# Antibody side chains at a glutaredoxin interface

The target is glutaredoxin: MIEIYGIPKEAYHCYGCISAMKLLDDLGIPYTLKPVFKQVGVDIIPDRDMIEELAGRLNSKSLRFVYPQIFINNEHIGGYKELRAIYDY

The starting antibody Fv is: VH: QVQLVQSGSELKKPGASVRISCKASGYDFTRSRINWVRQAPGQGLEWMGWIKTRKGKPTYAQAFTGRFVFSLDTSVNTAYLQINSLEAGDTAVYYCAREDPKLIGTLDYWGQGTLVTVSS VL: QSALTQPPSASGSPGQSVTISCTGTSSNIGKSDSISWYQQHPGSAPKLIIYEVSKRPSGVPDRFSGSKSGNTASLTVSGLQAEDEADYYCSSGGVNTSGVFGGGTKLTVL

The two are predicted to dock like this:
């Protein structure tokens, strides 16, 4: 099971997030996007609950992350570069 | 139906080489990892490494970084294990096993095994 | 010397339950769900019976179950039958390596 903490397309352009999802889509590999921004009315703001969930999983005191942050079978692997290295067949 | 069929048993002398084949069918061979696993007589399973089947990039467990060579022929959906400079301690059954990228870390289909006997 | 520790043997009578342990570290068992179990009958190739800690492939009876607590994964065989007599191996596949196997457990049905 693959989980991607990432910036949704509606919020900001995140090259790593888009590239990670495209890589998995092209391979037909299912994943769960965990968006770190949410829509509130017309605004798109950080999702603090989601970011705190990520910080807990990383055992981090900081809420500032580079995105995406990717987990495979609950193991933190890093971002797009690490994902590509795993699935570059 | 997914199937991995290995080449037959081998009897070799020390110092010789052997090449074991593993022919895949029933799935897209080029989107997987083929893992190689050794089992010496009466012993447990020992992971040797894998080869990524599109580009042929091997990864070896530390104990297998010398005399052991993984390769492919994608035109016939076949992975190979070559063992050079055979030693008596190489006597074992050698398995190939598929690792589907949807099930990373999981060997869902196995070949029947190839017995290599190294005897003087 | 396997990185994953299994008891060398286990036994039970028909109809009983047997649990086989697989103890590793936080990095290979505790924090990773890339945990599989394989059954091997004499003279045969291993067969996948559990993946991702607790999932069963199609065709594997539900009397085989897997779980994890802390750094120990467990395989439970309930309703023990004569054909369950085999060797059982746990495996942990981290992202950087696909496999380390436990030393194996010979299950005897009495």
């Amino acid at each position: 099971m693959i989980e991607i903490y990432g910036i949704p397309k509606e919020a900001y352009h995140c090259y790593g997030c888009i590239s990670a999802m495209k890589l998995l889509d092209d391979l037909g590999i299912p994943y769960t996007l965990k968006p770190v921004f949410k829509q509130v009315g017309v605004d798109i703001i950080p999702d603090r609950d989601m970011i705190e969930e990520l910080a807990g999983r990383l055992n981090s005191k900081s809420l500032r992350f580079v995105y995406p942050q990717i987990f495979i079978n609950n193991e933190h692997i890093g971002g797009y570069k690490e994902l590509r290295a795993i699935y570059d067949y | 139906q997914v199937q991995l069929v290995q080449s037959g048993s081998e009897l070799k002398k020390p110092g010789a080489s052997v090449r074991i084949s593993c022919k895949a069918s029933g799935y897209d061979f080029t989107r997987s990892r083929i893992n190689w696993v050794r089992q010496a007589p009466g012993q447990g399973l020992e992971w040797m490494g894998w080869i990524k089947t599109r580009k042929g990039k091997p990864t070896y467990a530390q104990a297998f970084t010398g005399r052991f060579v993984f390769s492919l022929d994608t035109s016939v959906n076949t992975a190979y294990l070559q063992i050079n400079s055979l030693e008596a301690g190489d006597t074992a059954v050698y398995y190939c096993a598929r690792e589907d990228p949807k099930l990373i870390g999981t060997l869902d289909y196995w070949g029947q095994g190839t017995l290599v006997t190294v005897s003087s | 010397q396997s990185a994953l520790t299994q008891p060398p043997s286990a036994s039970g009578s028909p109809g009983q339950s047997v649990t086989i342990s697989c103890t590793g570290t936080s990095s290979n068992i505790g924090k990773s769900d890339s945990i599989s179990w394989y059954q091997q009958h004499p003279g045969s190739a291993p067969k996948l019976i559990i993946y991702e800690v607790s999932k069963r492939p199609s065709g594997v009876p539900d009397r085989f179950s897997g779980s994890k607590s802390g750094n120990t994964a467990s395989l439970t065989v309930s309703g023990l039958q004569a054909e369950d007599e085999a060797d059982y191996y746990c495996s942990s596949g981290g992202v950087n390596t696909s496999g380390v196997f436990g030393g194996g457990t010979k299950l005897t049905v009495l």

Every structure and every effect on binding described here is computed, not measured.

## Heavy-chain loops at the target's C-terminus

The first variant puts arginine in place of H:Lys52 and tyrosine in place of H:Lys102 (H: and L: mark the antibody's heavy and light chains, each numbered sequentially; target residues have no prefix). If both changes are made, predicted binding drops sharply. H:Lys52, in CDR-H2, hydrogen-bonds to the backbone of Ala85 and Asp88 and rests on Tyr89, while H:Lys102, in CDR-H3, only grazes Gly28 and Ile29. The variant cannot be placed reliably on the target, and neither change can be singled out.

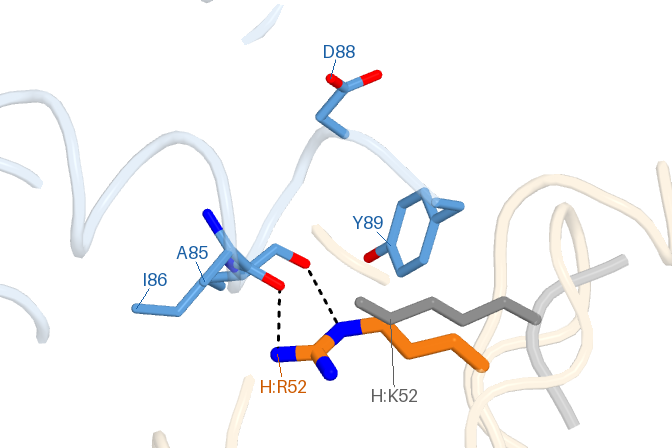
Arginine (orange) in place of H:Lys52 (gray), with target Ala85, Asp88 and Tyr89 (blue). Here and below, any dashes link polar atoms that lie close in one sampled model; the discussion ignores those that don't recur across predictions.

Threonine in place of H:Ile104 is a large predicted loss. The CDR-H3 isoleucine just reaches Asn73, Ile86 and Tyr87, and threonine yields no dependable complex. Perhaps this largely nonpolar spot suits a smaller, polar side chain poorly.

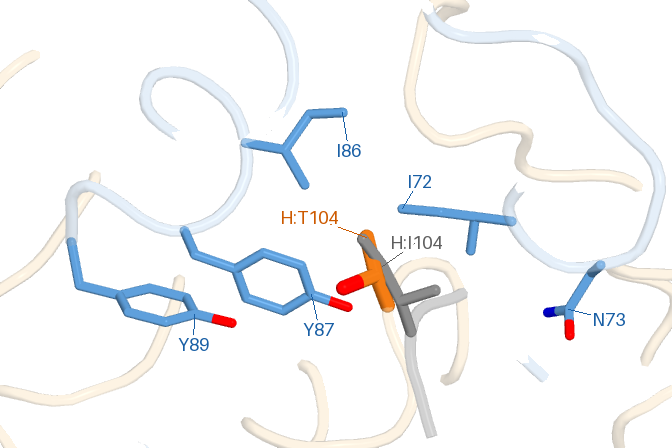
Threonine in place of H:Ile104, with target Asn73, Ile86 and Tyr87.

## Around Asn73 and Glu75

With glutamate in place of L:Asp33, modelled binding weakens greatly. This CDR-L1 aspartate lies against a target loop, pairing backbones with Asn73 and hydrogen-bonding to Asn74. Glutamate keeps the charge but gives no trustworthy structure, suggesting that its extra methylene fits badly.

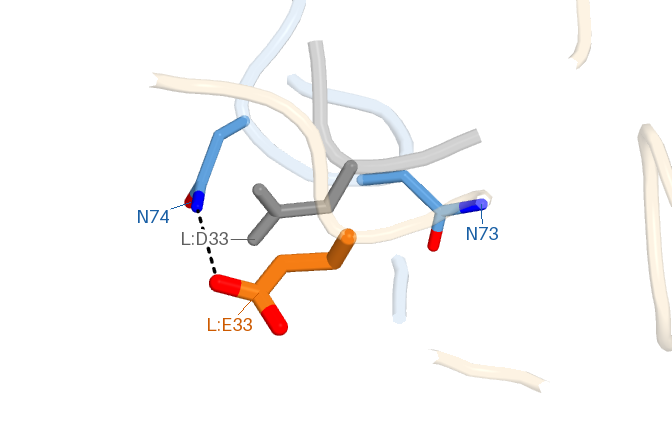
Glutamate in place of L:Asp33, with target Asn73 and Asn74.

With threonine in place of L:Asp33, predicted affinity stays about where it was. Threonine touches both asparagines without the aspartate's hydrogen bonds, and Asn73 trades its bond to L:Ser34 for one to the H:Ile104 backbone. A compact fit may matter more than charge here. The parent sequence keeps aspartate.

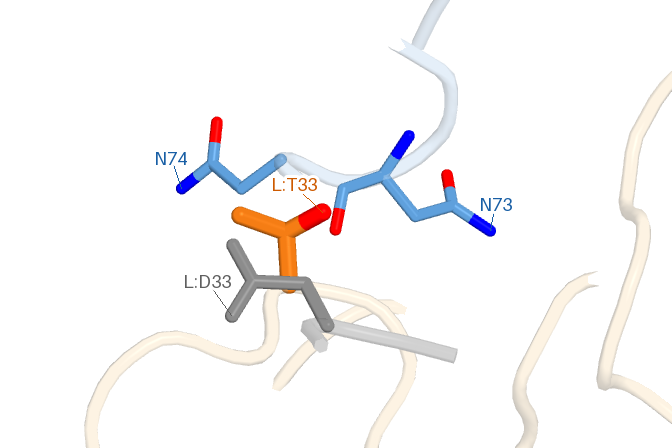
Threonine in place of L:Asp33, with target Asn73 and Asn74.

If we put isoleucine in place of H:Ser32 and leucine in place of L:Gly94, computed binding goes down steeply. The CDR-H1 serine skims Tyr89, and the CDR-L3 glycine skims Glu75. Added bulk could distort either loop, but there is no reliable model to check.

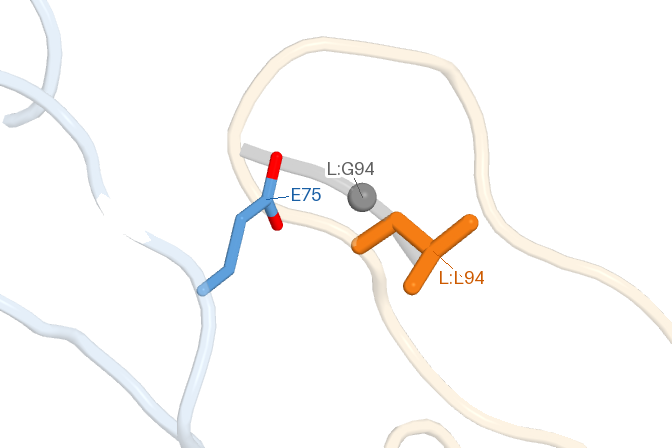
Leucine in place of L:Gly94, with target Glu75.

Threonine in place of L:Ser32 is a predicted gain for binding. Serine hardly reaches Asn73 and Glu75, whereas threonine hydrogen-bonds to Glu75, possibly because its methyl group orients the hydroxyl. Elsewhere, H:Arg31 gains a bond to the Asp26 backbone and H:Lys55 settles against Asp88, while L:Val95 leaves Ile77. This becomes the parent sequence.

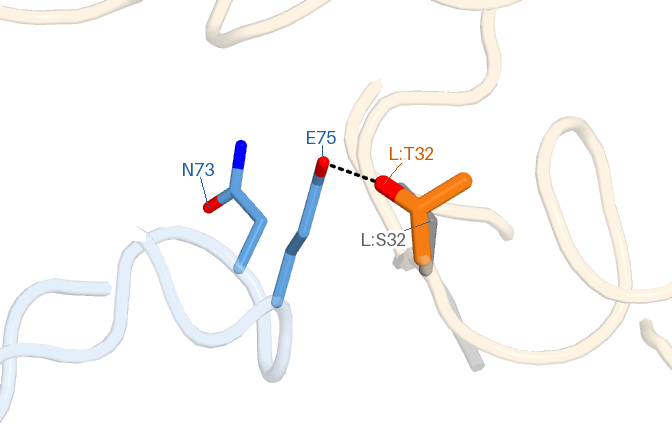
Threonine in place of L:Ser32, with target Asn73 and Glu75.

With histidine in place of L:Ser34, predicted binding weakens. Serine hydrogen-bonds to Asn73; histidine bonds to Asn73, Glu75 and the Ile72 backbone and lies against them. Across the interface, however, H:Arg31 shifts toward Tyr89, losing its Asp26 bond and its packing against Leu27. The local gains may come at the cost of the overall fit, and serine stays.

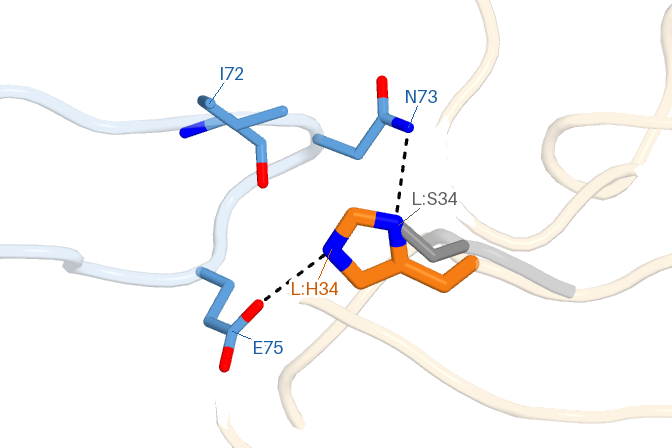
Histidine in place of L:Ser34, with target Ile72, Asn73 and Glu75.

## The C-terminal tail and the nearby strands

With tryptophan in place of H:Lys52, computed affinity rises. In the parent sequence, lysine bonds to the Ala85 backbone and touches Tyr89. The indole spreads over Tyr87, Asp88 and Tyr89, and that broad cover plausibly explains the gain. H:Arg54 adds a hydrogen bond to Tyr89 and H:Lys57 a salt bridge to Asp88, although H:Lys55 and H:Pro101 give up some tail contacts. Tryptophan is carried forward.

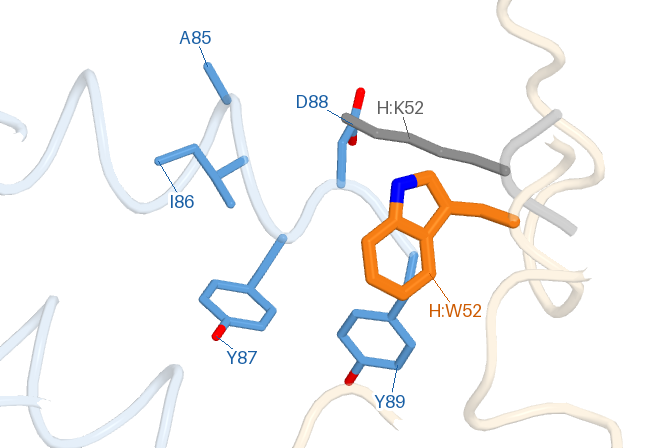
Tryptophan in place of H:Lys52, with target Ala85 through Tyr89.

If we put arginine in place of H:Trp52 and serine in place of H:Lys55, binding is expected to fall sharply. Both new residues hydrogen-bond to the target's backbone, but position 52 loses Tyr87, and Asp88 loses its salt bridges to H:Lys55 and H:Lys57. Backbone bonds seem a poor exchange, though the two changes cannot be separated.

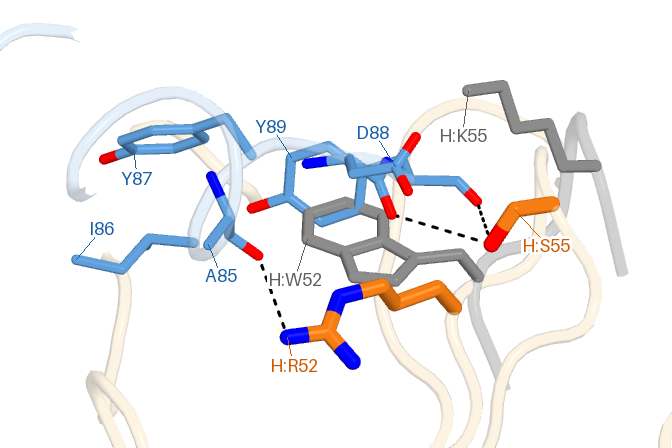
Arginine in place of H:Trp52 and serine in place of H:Lys55, with target Ala85 through Tyr89.

Phenylalanine in place of L:Val95 is roughly neutral for predicted binding. The CDR-L3 valine sits on Ile72 and Ile86, and the ring also reaches Glu75 and Ile77. Wider contact brings no clear benefit here, so the parent sequence retains valine.

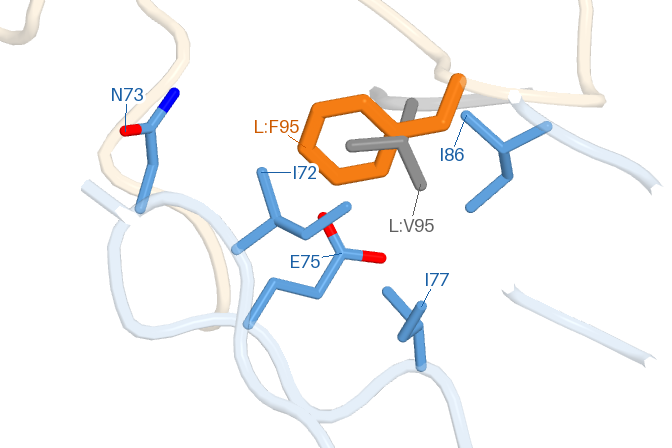
Phenylalanine in place of L:Val95, with target Ile72, Glu75, Ile77 and Ile86.

With valine in place of H:Trp52 and asparagine in place of H:Lys102, modelled binding weakens greatly. Valine reaches only Tyr89, which loses its bond to H:Arg54. Asparagine, like lysine, merely brushes the loop around Ile29. Lost cover of the tail is the likelier cause, but this variant does not isolate it.

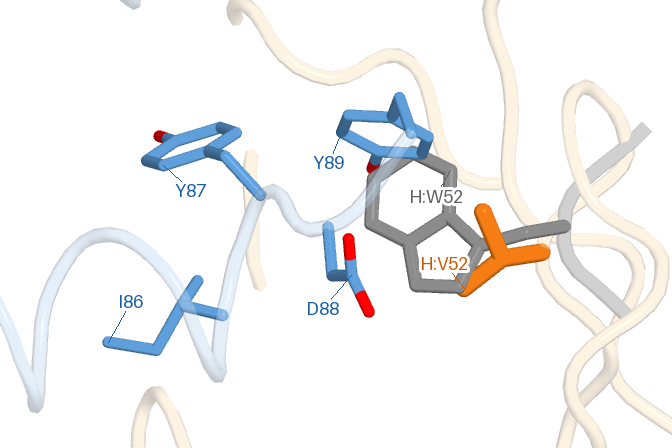
Valine in place of H:Trp52, with target Ile86 through Tyr89.

## Tyr87 and its surroundings

With serine in place of both H:Pro101 and L:Asp33, predicted affinity falls. Each serine preserves a backbone hydrogen bond, to Tyr87 and Asn73 respectively, but sheds the old side chain's packing. The bond to Asn74 goes too, as do the polar links made by L:Thr32, H:Arg54 and H:Lys57. Either change could be loosening the interface.

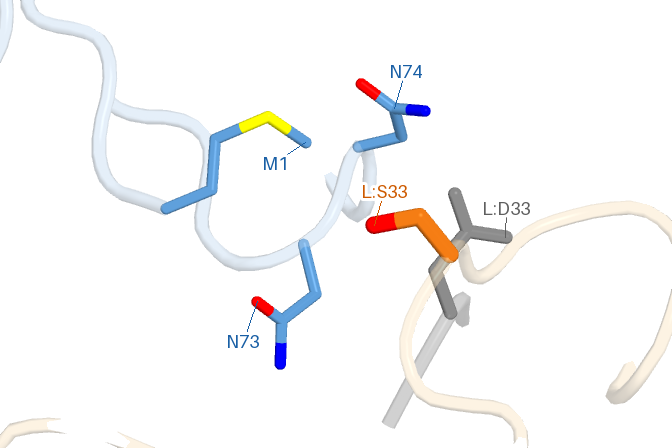
Serine in place of L:Asp33, with target Met1, Asn73 and Asn74.

If serine goes in place of H:Arg33, computed binding drops steeply. The CDR-H1 arginine only grazes Ile86 in the parent sequence; serine makes no lasting contact, and H:Arg54 loses its Tyr89 bond. These contacts do not explain so large an effect. Arginine may support neighbouring loops or supply useful positive charge.

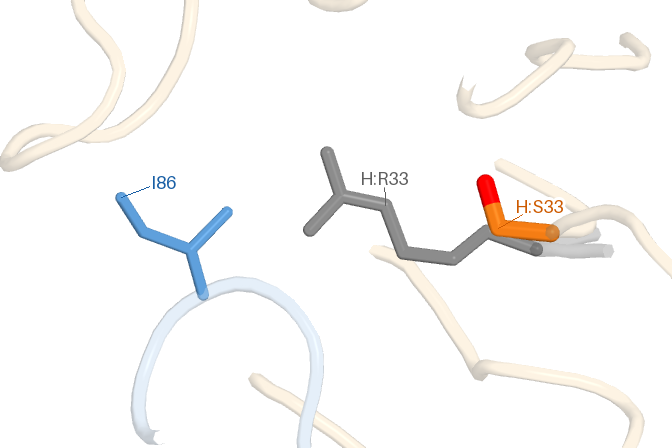
Serine in place of H:Arg33, with target Ile86.

Phenylalanine in place of H:Lys55, together with tyrosine in place of L:Ser34, is a large predicted loss. Lysine forms a salt bridge with Asp88 and leans on Tyr89, while serine bonds to Asn73. No credible complex emerges, so lost charge and crowding both remain possible causes.

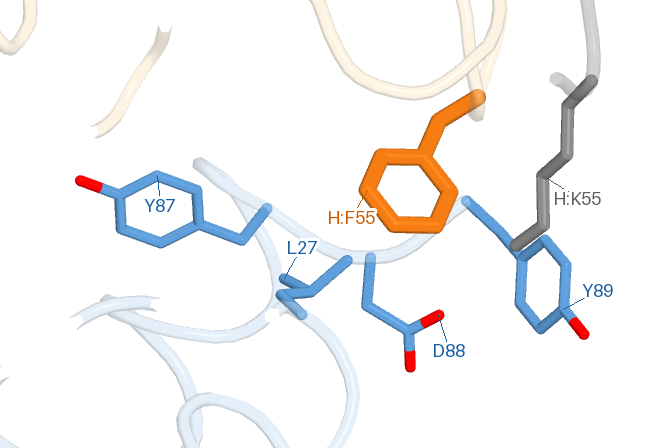
Phenylalanine in place of H:Lys55, with target Tyr87, Asp88 and Tyr89.

With phenylalanine in place of H:Ile104, predicted binding holds about steady. The ring keeps isoleucine's contact with Tyr87 and adds Ile72 and Ile86. Other heavy-chain residues gain contacts, but H:Pro101 loses its backbone bond to Tyr87. Set beside the threonine result, this suggests that nonpolar character matters more than exact shape. Isoleucine stays.

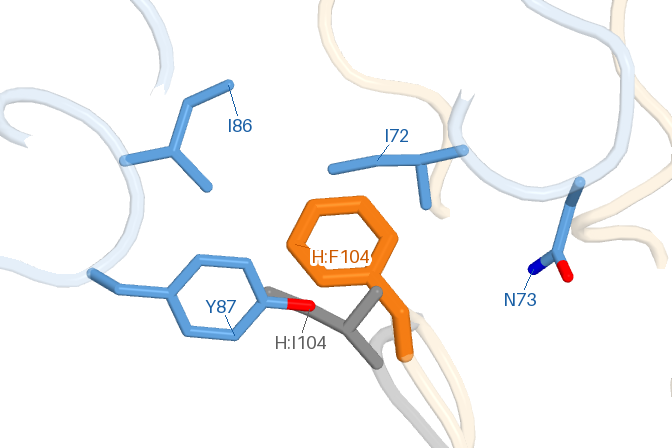
Phenylalanine in place of H:Ile104, with target Ile72, Ile86 and Tyr87.

With methionine in place of H:Pro101 and phenylalanine in place of L:Val95, modelled affinity rises. Methionine gives up proline's backbone bond to Tyr87 but still lies against that residue and extends to Leu27 and Ile29. Phenylalanine again adds Glu75 and Ile77. Since it was neutral alone, the gain probably comes from methionine's nonpolar reach or from the combination. Both enter the parent sequence.

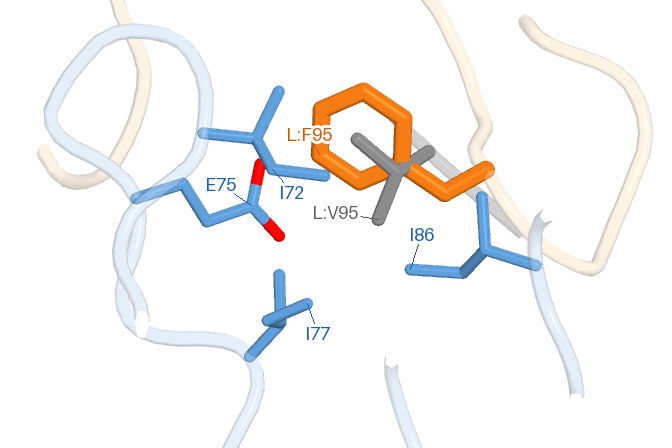
Phenylalanine in place of L:Val95, with target Ile72, Glu75, Ile77 and Ile86.

If lysine goes in place of H:Met101, binding is predicted to go down sharply. Lysine touches Ile29, bonds to the Leu27 backbone and restores the backbone bond to Tyr87. However, methionine's packing against Leu27 and Tyr87 disappears, as does the bond from H:Arg31 to Leu27. With side chains of similar length, the likely problem is a charge on a hydrophobic patch.

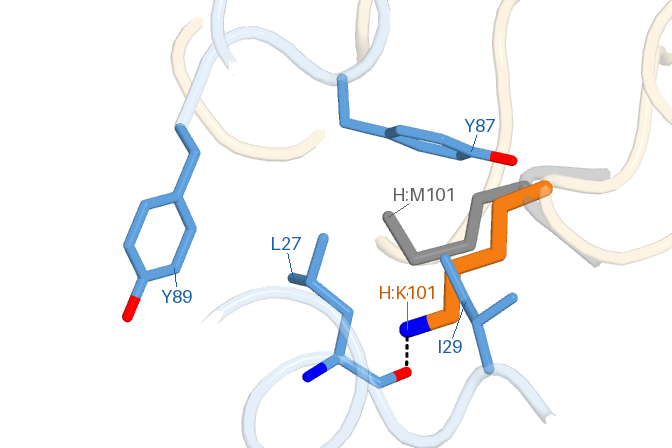
Lysine in place of H:Met101, with target Leu27, Ile29 and Tyr87.

## The whole interface

The best design overall is: VH: QVQLVQSGSELKKPGASVRISCKASGYDFTRSRINWVRQAPGQGLEWMGWIWTRKGKPTYAQAFTGRFVFSLDTSVNTAYLQINSLEAGDTAVYYCAREDMKLIGTLDYWGQGTLVTVSS VL: QSALTQPPSASGSPGQSVTISCTGTSSNIGKTDSISWYQQHPGSAPKLIIYEVSKRPSGVPDRFSGSKSGNTASLTVSGLQAEDEADYYCSSGGFNTSGVFGGGTKLTVL

It carries L:Thr32, L:Phe95, H:Trp52 and H:Met101. Its interface is modelled with confidence, and its predicted binding is far better than that of the starting antibody.

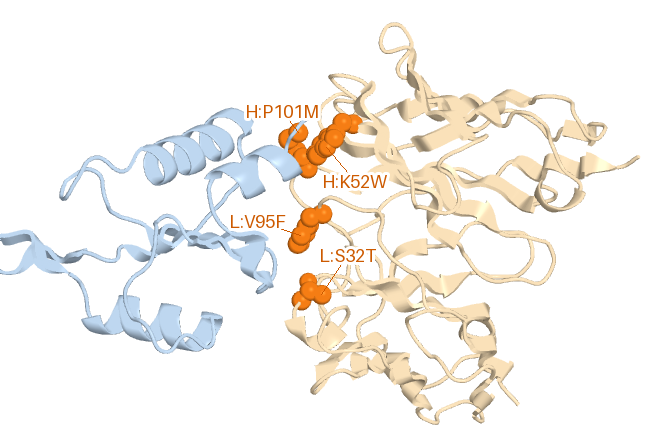
The final complex, with the target pale blue, the antibody pale orange and the side chains that differ from the start as orange spheres.

The predictions favor a broad aromatic side chain at H:52, lying over Ile86, Tyr87 and Asp88, and a long, uncharged one at H:101, spanning Leu27, Ile29 and Tyr87. They favor hydrophobic residues at H:104 and L:95, although enlarging either alone brings no clear gain. Along the polar stretch from Asn73 to Glu75, they prefer compact side chains: threonine at L:32, aspartate or threonine at L:33, and serine at L:34. They also support keeping H:Arg33 and, less directly, the lysines beside Asp88.

The changes they disfavor are a positive charge at H:101, a small polar residue at H:104, and extra length or bulk at L:33 and L:34. Added hydrogen bonds generally fail to improve predicted binding when they cost packing against Leu27 or Tyr87.